# A nanobody against a DUF2303 protein

This site on a DUF2303 family protein from Neisseriaceae poses a mixed chemical problem. A binder must cover small hydrophobic side chains and satisfy polar backbone groups, all beside acidic residues. Each effect on binding described here is judged from a computer model of the interface, so structures and outcomes alike are computed rather than measured.

Target: MQELQYNQAQTVAQLTTQALEVRRVGETPFITLPEESRVEGLEHLLPRPTRRHGLINVQDQAGFLALFKRYRNEQETVIYADREEAIFKAVFNDHSSDGTGWRDHVCRYACPKSNEWQTWTRNDGVKMSQEQFAHFIEQNLVDIVEPVSAEMLEISRSLIAKKSASFSSAIRLSDGSHQFSYDEDIKGSTKSGNLAVPETFKIGIPVFLNGTGYAIEARLRYRIKEQSLEMWYELIRPHDVFEDAFNAIHAEISKETGMELIAAEC

Starting nanobody: QLQLVESGGGLVQAGGSLRLSCTASGSAYRMGWFRQGPGKEREFVASIIVDSGIVVYVDSVKGRFTISRDNAKNTLYLQMNSLKSEDTAVYYCAAIPSRPTGAYAHWGKGTRVTVSS

This is the structural model for those sequences.
Amino acid sequence: MQELQYNQAQTVAQLTTQALEVRRVGETPFITLPEESRVEGLEHLLPRPTRRHGLINVQDQAGFLALFKRYRNEQETVIYADREEAIFKAVFNDHSSDGTGWRDHVCRYACPKSNEWQTWTRNDGVKMSQEQFAHFIEQNLVDIVEPVSAEMLEISRSLIAKKSASFSSAIRLSDGSHQFSYDEDIKGSTKSGNLAVPETFKIGIPVFLNGTGYAIEARLRYRIKEQSLEMWYELIRPHDVFEDAFNAIHAEISKETGMELIAAEC
Amino acid sequence: QLQLVESGGGLVQAGGSLRLSCTASGSAYRMGWFRQGPGKEREFVASIIVDSGIVVYVDSVKGRFTISRDNAKNTLYLQMNSLKSEDTAVYYCAAIPSRPTGAYAHWGKGTRVTVSS
Repeated sequence: MQELQYNQAQTVAQLTTQALEVRRVGETPFITLPEESRVEGLEHLLPRPTRRHGLINVQDQAGFLALFKRYRNEQETVIYADREEAIFKAVFNDHSSDGTGWRDHVCRYACPKSNEWQTWTRNDGVKMSQEQFAHFIEQNLVDIVEPVSAEMLEISRSLIAKKSASFSSAIRLSDGSHQFSYDEDIKGSTKSGNLAVPETFKIGIPVFLNGTGYAIEARLRYRIKEQSLEMWYELIRPHDVFEDAFNAIHAEISKETGMELIAAEC
Repeated sequence: QLQLVESGGGLVQAGGSLRLSCTASGSAYRMGWFRQGPGKEREFVASIIVDSGIVVYVDSVKGRFTISRDNAKNTLYLQMNSLKSEDTAVYYCAAIPSRPTGAYAHWGKGTRVTVSS
């Protein structure tokens, strides 16, 4: 009685197993599935995951290094560096010479740019009205290190005071500065004058949030169009400054991890 | 009124070192060192944002000069190493009291540095 019932259950299990067996037509594998079948992930029933996986976005270099030291694997761990986006990505379970990896246990550090860097690069080469340029300079005066900021403040205030003036021409003075000629109508009288600005100025700002600061030269530019003065600045080689700032972080991470970092898109 | 007093200037041989100090009577947002050589305009050397410690150097002194601050003594330092004859100047301490429209409105009287060949 018990032996017969056991054999019937065993026969049902064998037929069920055979129905799910992988089959072939020629070299092409296939499986026939009962209608309404679907794949359900049951990992949630385990007391814990079977392996480490997941992405962690860290917000600073110290956090990146701490997680790297915690999870590094001598055979599988690779660090990728994206120079253009300033991102470091540690893949703890990458492929290795010993076999394949899932490449899904990852620590990512996107180096945050400073507010100053974003402000100055966003407005690089952006033409402004005379008033807009003066306000921009005044609002960011703490970033300007040359000429001395009192001189730049005076220039900003002069531009604001002459916002209704008609500008006719500009000449380059012997010191390289630009001298603008203008006329004002003051109660029915035309009054002429000159306004001078430096050829260049220098800012001192960090590239990355809380990072080392850099001195960056900017060329002051202008256009007189229909007697209106437009002004803007052009940063001199800001990409070299960005690259130097990134190289400093790259070198420190390479040193602290002992890893050769692999250039990649992250 | 924020007052700034420099010290530590002197005569030094090329390749030598000096340390400049600047004692401030109050707080500032940003402090810096400027210099003016014979017959030249005043130029930026280095600055520090007081709260964050972020430093900026002009390229000609990068790697040779180090700016630092002792918050307890309210003192700004400039360690100058590997000095060159072109570093000969009067060095000024300056401060920006506040953000964002603040200028370097407070200046010391300067301290002379002479680098001999």

Numbering is sequential along each chain and follows no antibody scheme. Each mutant is compared with the template, the best design so far.

## The CDR2 strand and its neighbours

The first mutant has tyrosine in place of Val56 and histidine in place of Pro100, and is predicted to impair binding severely. In the template, Val56 rests against target Gly204, Gly213, Tyr214 and Ala215, while Pro100 in CDR3 only grazes the target. The mutant has no reliable pose. An aromatic ring may crowd the target's strands, but either mutation could be responsible.

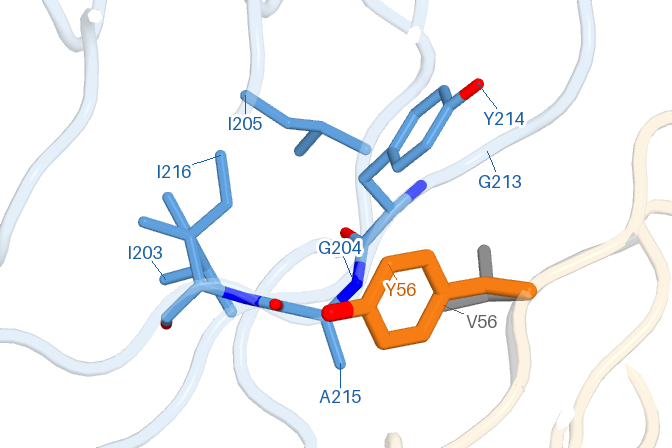
Tyrosine (orange) in place of binder Val56 (gray) is laid onto the template's pose beside target Gly204 and Gly213 to Ala215 (blue). Only one of the repeated predictions is pictured each time, with dashes for its possible hydrogen bonds; only those that persist from model to model count as bonds in the text.

Threonine in place of Val55, with tyrosine in place of Val56, is also predicted to impair binding greatly. Val55 makes a backbone-to-backbone hydrogen bond with target Gly213. Threonine could make the same bond, so suspicion falls on the recurring tyrosine, although the uncertain model cannot confirm this.

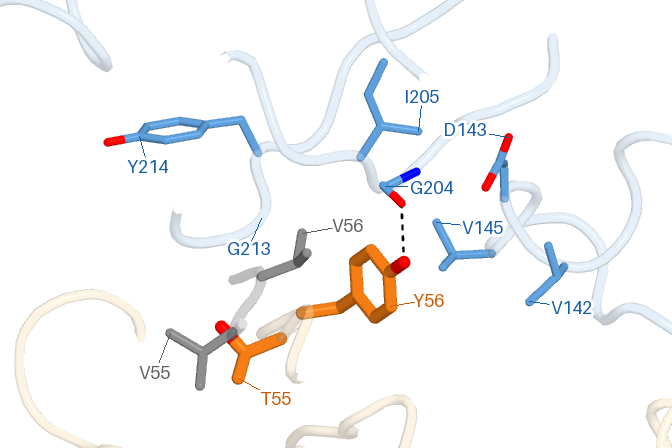
Threonine and tyrosine replace binder Val55 and Val56 near target Gly204, Gly213 and Tyr214.

With tryptophan in place of Ile54 and glutamine in place of Pro100, predicted binding is strongly impaired. Ile54 lies against target Pro206 and Asn210, and the mutant cannot be placed with confidence. The indole may be too large, or the loop may miss proline's rigidity.

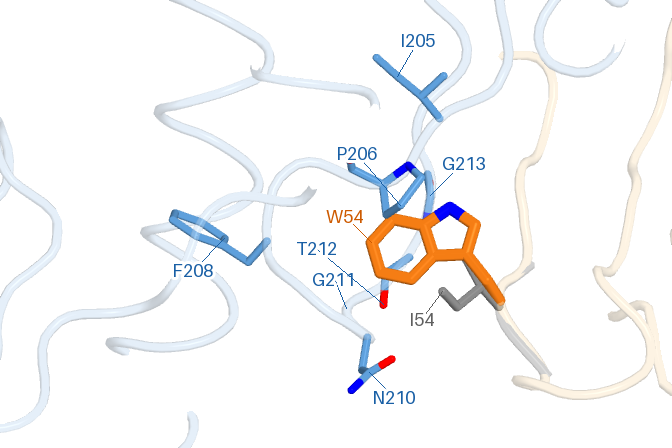
Tryptophan in place of binder Ile54 is overlaid on the template's pose near target Pro206 and Asn210.

## CDR3 and the surrounding binding face

Serine in place of Tyr104 is predicted to impair binding sharply. Tyr104 forms a backbone hydrogen bond to target Ser149, which should not require a ring, yet the mutant has no dependable pose. The side chain may help hold CDR3 in shape.

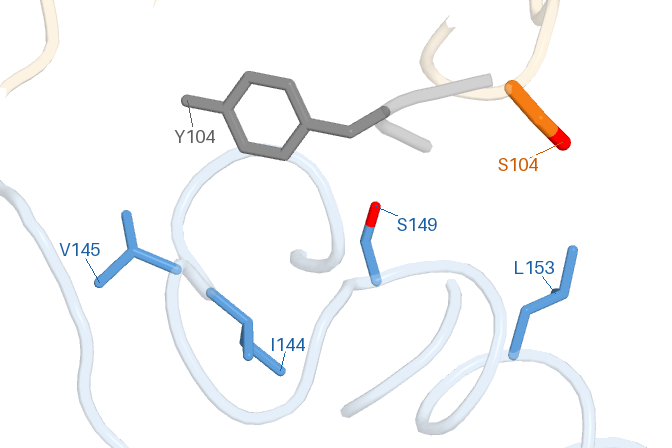
Serine in place of binder Tyr104 is laid onto the template's pose beside target Ser149 and Leu153.

Serine in place of Thr101 is predicted to improve binding, and this mutant becomes the template. Threonine leans on target Glu138, whereas serine, one methyl group smaller, just brushes target Leu153. Binder Arg30 and Phe34 gain contacts with target Val145 and Val148, respectively, and binder Glu43 is no longer near the like-charged target Glu146. Tyr104 loses its hydrogen bond but stays against Ser149. The benefit plausibly comes from a reseating of the nanobody.

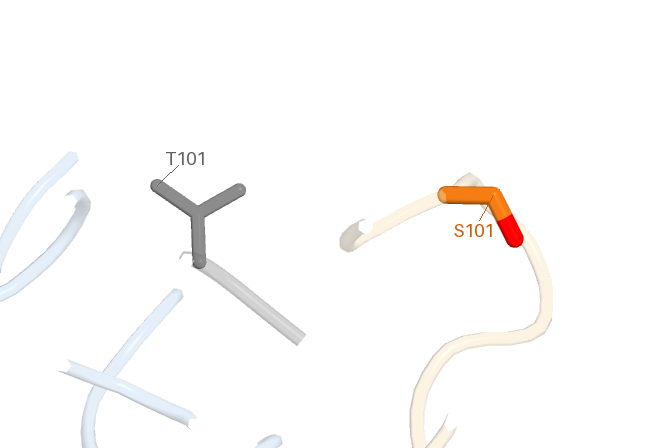
Serine replaces binder Thr101, with the old binder laid onto the new pose and no target residue close enough to draw.

Aspartate in place of Ile49, at the start of CDR2, is predicted to impair binding severely. Ile49 has no consistent contact with the target and the mutant's placement is uncertain, so the contacts do not explain this result.

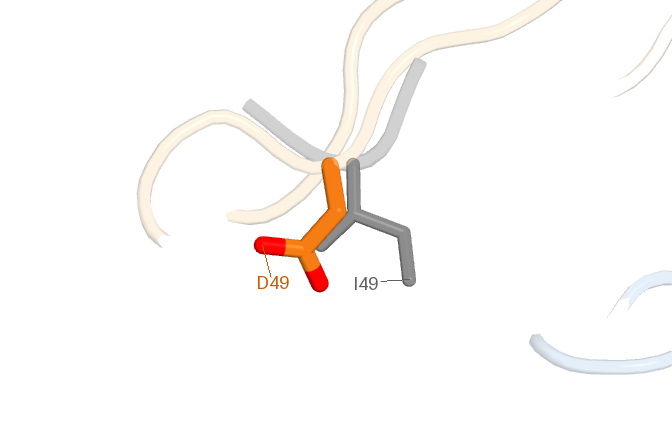
Aspartate replaces binder Ile49, with no target residue near enough to show.

Pairing histidine in place of Arg30 with phenylalanine in place of Tyr104 greatly impairs predicted binding. From CDR1, Arg30 hydrogen-bonds to the backbone of target Val142 and Gly204 and touches Val145. Histidine lacks that reach, and phenylalanine lacks tyrosine's hydroxyl. No credible pose emerges, and either loss could matter.

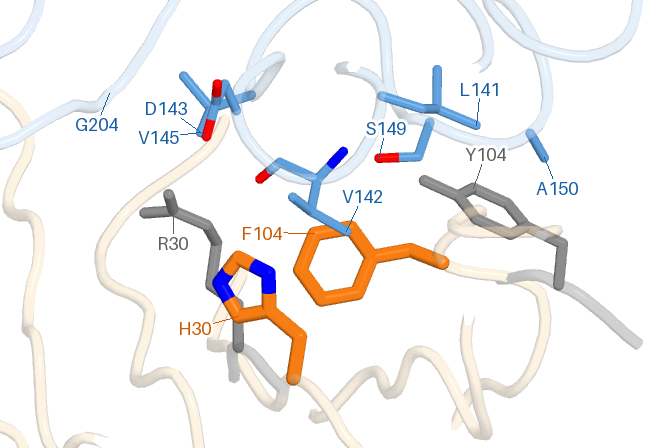
Histidine and phenylalanine replace binder Arg30 and Tyr104 near target Val142, Ser149 and Gly204.

Tryptophan in place of Tyr29 and asparagine in place of Tyr104 are together predicted to impair binding heavily. The two tyrosines lie against target Val142 and Ser149, respectively. One mutation adds bulk and the other removes a ring, so both could disturb packing, but the new contacts are too uncertain to read.

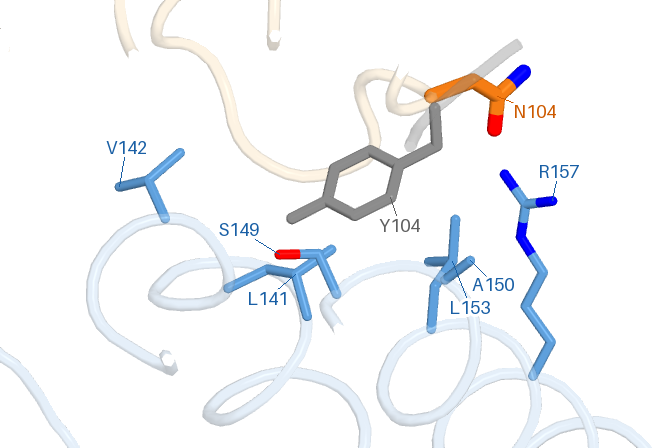
Asparagine replaces binder Tyr104 near target Ser149, Ala150 and Leu153.

Serine in place of Ala105 is predicted to impair binding by a wide margin. Alanine only skims target Ser149 and Ala150, and the mutant finds no convincing pose. An added hydroxyl may be awkward to accommodate, although such light contacts hardly explain the effect.

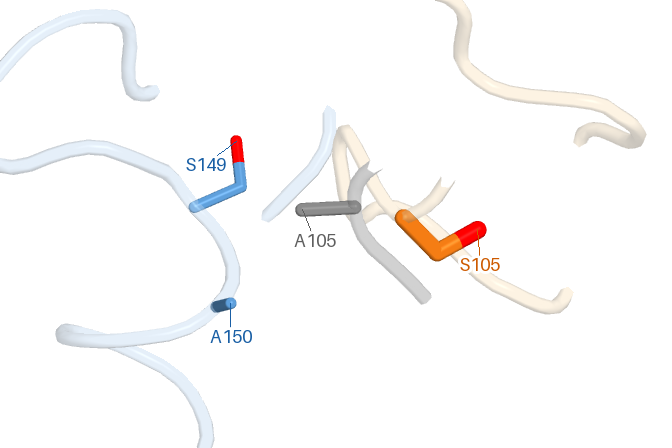
Serine replaces binder Ala105 beside target Ser149 and Ala150.

With leucine in place of Tyr104, binding is again predicted to be greatly impaired. Tyrosine rests on target Ser149, while the leucine mutant cannot be positioned reliably. Taken with serine at this position, the result suggests that neither hydrophobicity nor a hydroxyl alone can stand in for tyrosine.

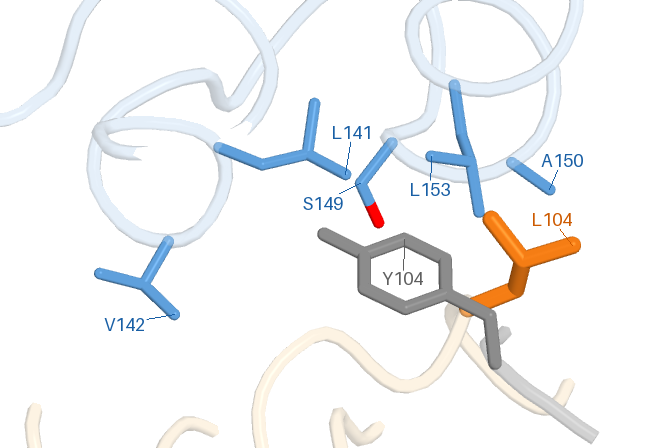
Leucine in place of binder Tyr104 is overlaid on the template's pose near target Val142, Ser149 and Leu153.

Glutamate in place of Pro100, with glycine in place of Ala103, is predicted to improve binding, and both are carried forward. Proline lightly touches target Leu141 and Leu153, whereas glutamate has no lasting contact. Gly103 grazes target Leu141 and Ser149, where alanine has no steady partner. Binder Arg42 takes over from Phe34 against target Val148, and binder Ile54 gains contact with target Asn210. However, binder Arg30 leaves target Val145, and binder Glu43 again approaches target Glu146. Both mutations free the backbone and may let CDR3 settle better, but neither can be credited alone.

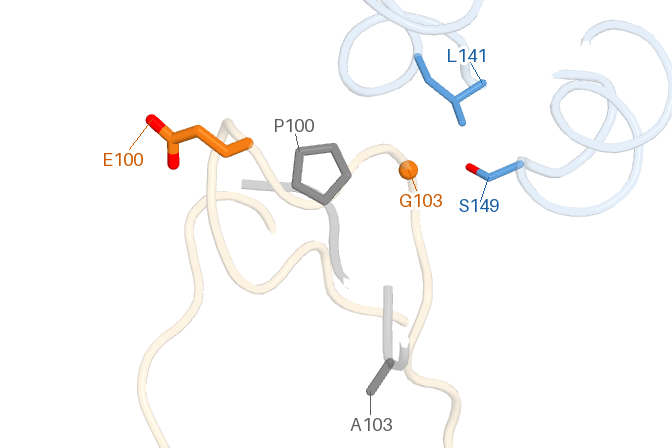
Glutamate and glycine replace binder Pro100 and Ala103, shown with target Leu141 and Ser149 and the old binder laid onto the new pose.

## CDR2 and CDR3 together

Isoleucine in place of Val56 and histidine in place of Tyr104 are predicted to impair binding strongly. Isoleucine keeps valine's partners on the target strands, but His104 loses the hydrogen bond to target Ser149 and scarcely reaches it. Binder Gly103 now bonds to that serine, and binder Phe34 replaces Arg42 against target Val148. The contacts point toward the loss of tyrosine, without clearing isoleucine.

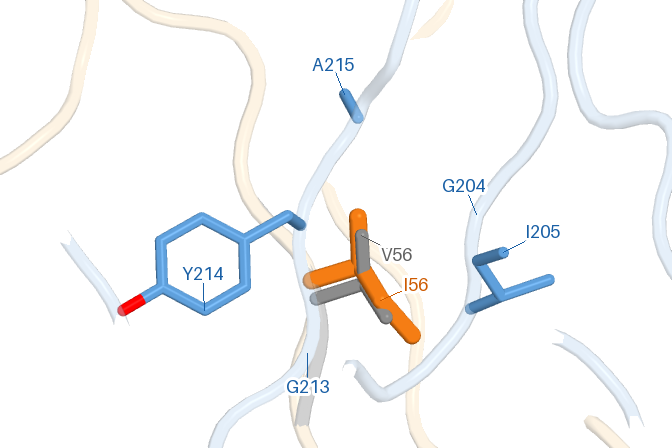
Isoleucine replaces binder Val56 against target Gly204, Gly213, Tyr214 and Ala215.

Aspartate in place of Ile49 and serine in place of Gly102 are predicted to improve binding, giving a new template. Position 49 still has no stable target contact. Gly102 brushes target Leu141 and Val142, while serine brushes Leu141, Ser149 and Leu153. Binder Arg30 loses its bond to target Gly204, binder Ile54 leaves target Pro206, and binder Arg99 loses a salt bridge with target Glu116. These changes do not explain the gain. Since Asp49 alone fares so poorly on an earlier template, its effect may depend on the CDR3 sequence.

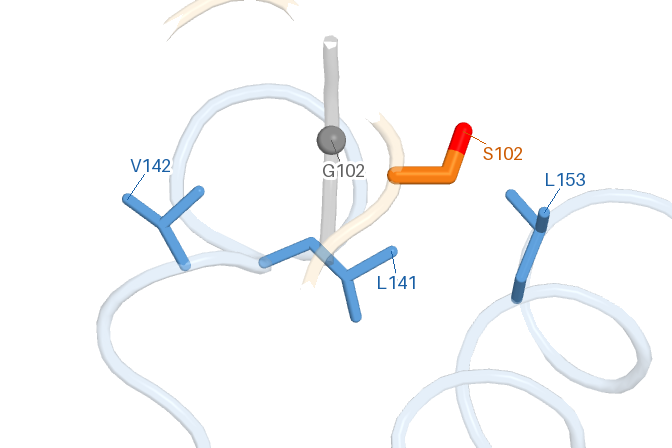
Serine replaces binder Gly102 near target Leu141, Val142 and Leu153.

## The strand contact around target Gly213

On this template, threonine in place of Val55 with tyrosine in place of Val56 is once more predicted to impair binding severely. The valines still provide the backbone bond to target Gly213 and the packing beside it, and the mutant has no trustworthy pose. The altered loops apparently do not compensate.

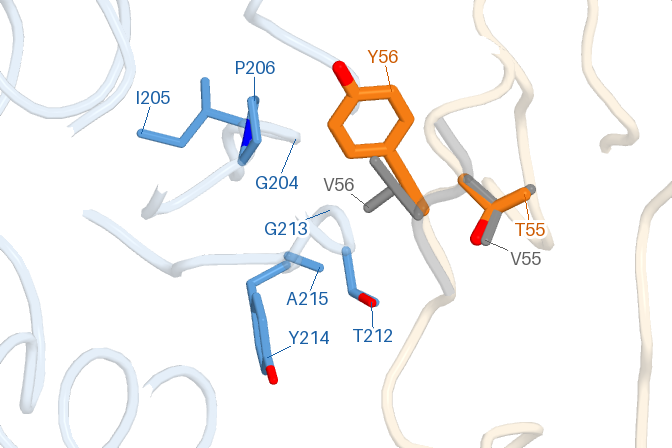
Threonine and tyrosine replace binder Val55 and Val56 beside target Gly204, Pro206 and Gly213 to Ala215.

Tryptophan in place of Val56, on its own, greatly impairs predicted binding. Valine's seat on target Gly204 and Gly213 to Ala215 gives way to an uncertain placement. Glycines let a partner approach their backbone closely, so a large ring probably holds the strands apart.

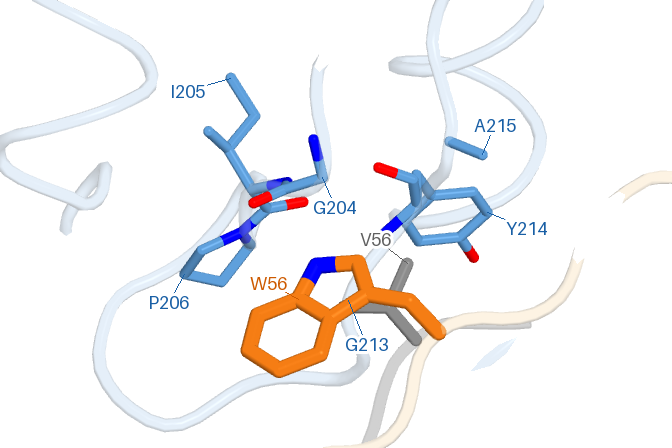
Tryptophan replaces binder Val56 near target Gly204, Gly213, Tyr214 and Ala215.

Histidine in place of Ile54 with asparagine in place of Val56 is predicted to impair binding drastically. In the template, Ile54 touches target Asn210 and Val56 covers the strands, while the mutant's contacts are unresolved. Asparagine is close to valine in size, so polarity may matter as well as bulk, though histidine could also be the cause.

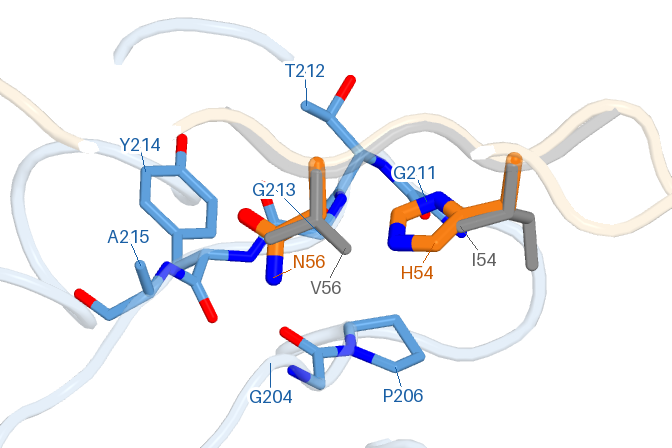
Histidine and asparagine in place of binder Ile54 and Val56 are laid onto the template's pose near target Gly204, Pro206 and Gly213.

## The whole interface

The best design in the series carries Asp49, Glu100, Ser101, Ser102 and Gly103. It has a confidently modelled interface and is predicted to bind far better than the start.

Best design: QLQLVESGGGLVQAGGSLRLSCTASGSAYRMGWFRQGPGKEREFVASIDVDSGIVVYVDSVKGRFTISRDNAKNTLYLQMNSLKSEDTAVYYCAAIPSRESSGYAHWGKGTRVTVSS

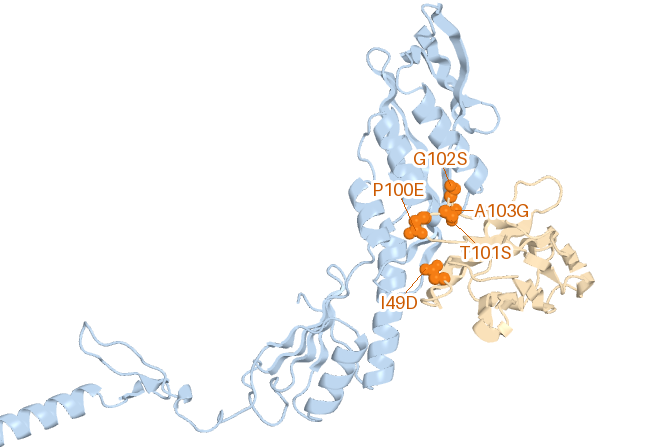
The whole complex shows the target in pale blue and the binder in pale orange, with side chains that differ from the start as orange spheres.

The predictions favor a binder that pairs its Val55 backbone with target Gly213, flanked by aliphatic Ile54 and a compact, nonpolar Val56. They also favor tyrosine at binder position 104, beside target Ser149, and, less certainly, the long reach of Arg30 to the backbone of target Val142. Binder Ile96 covers target Val142, binder Phe44 meets target Val145 and Glu146, and binder Arg42 and Trp107 lie on target Val148, although no mutant tests these four positions.

The room for change lies in binder positions 100 to 103, where the favored loop has glutamate followed by small residues that touch the target lightly at most. The predictions argue against large rings at 56, replacing Tyr104, serine at 105, and Asp49 without the accompanying CDR3 mutations. Bulky or polar residues at 54 and polar ones at 56 also look risky, on the evidence of paired mutations only.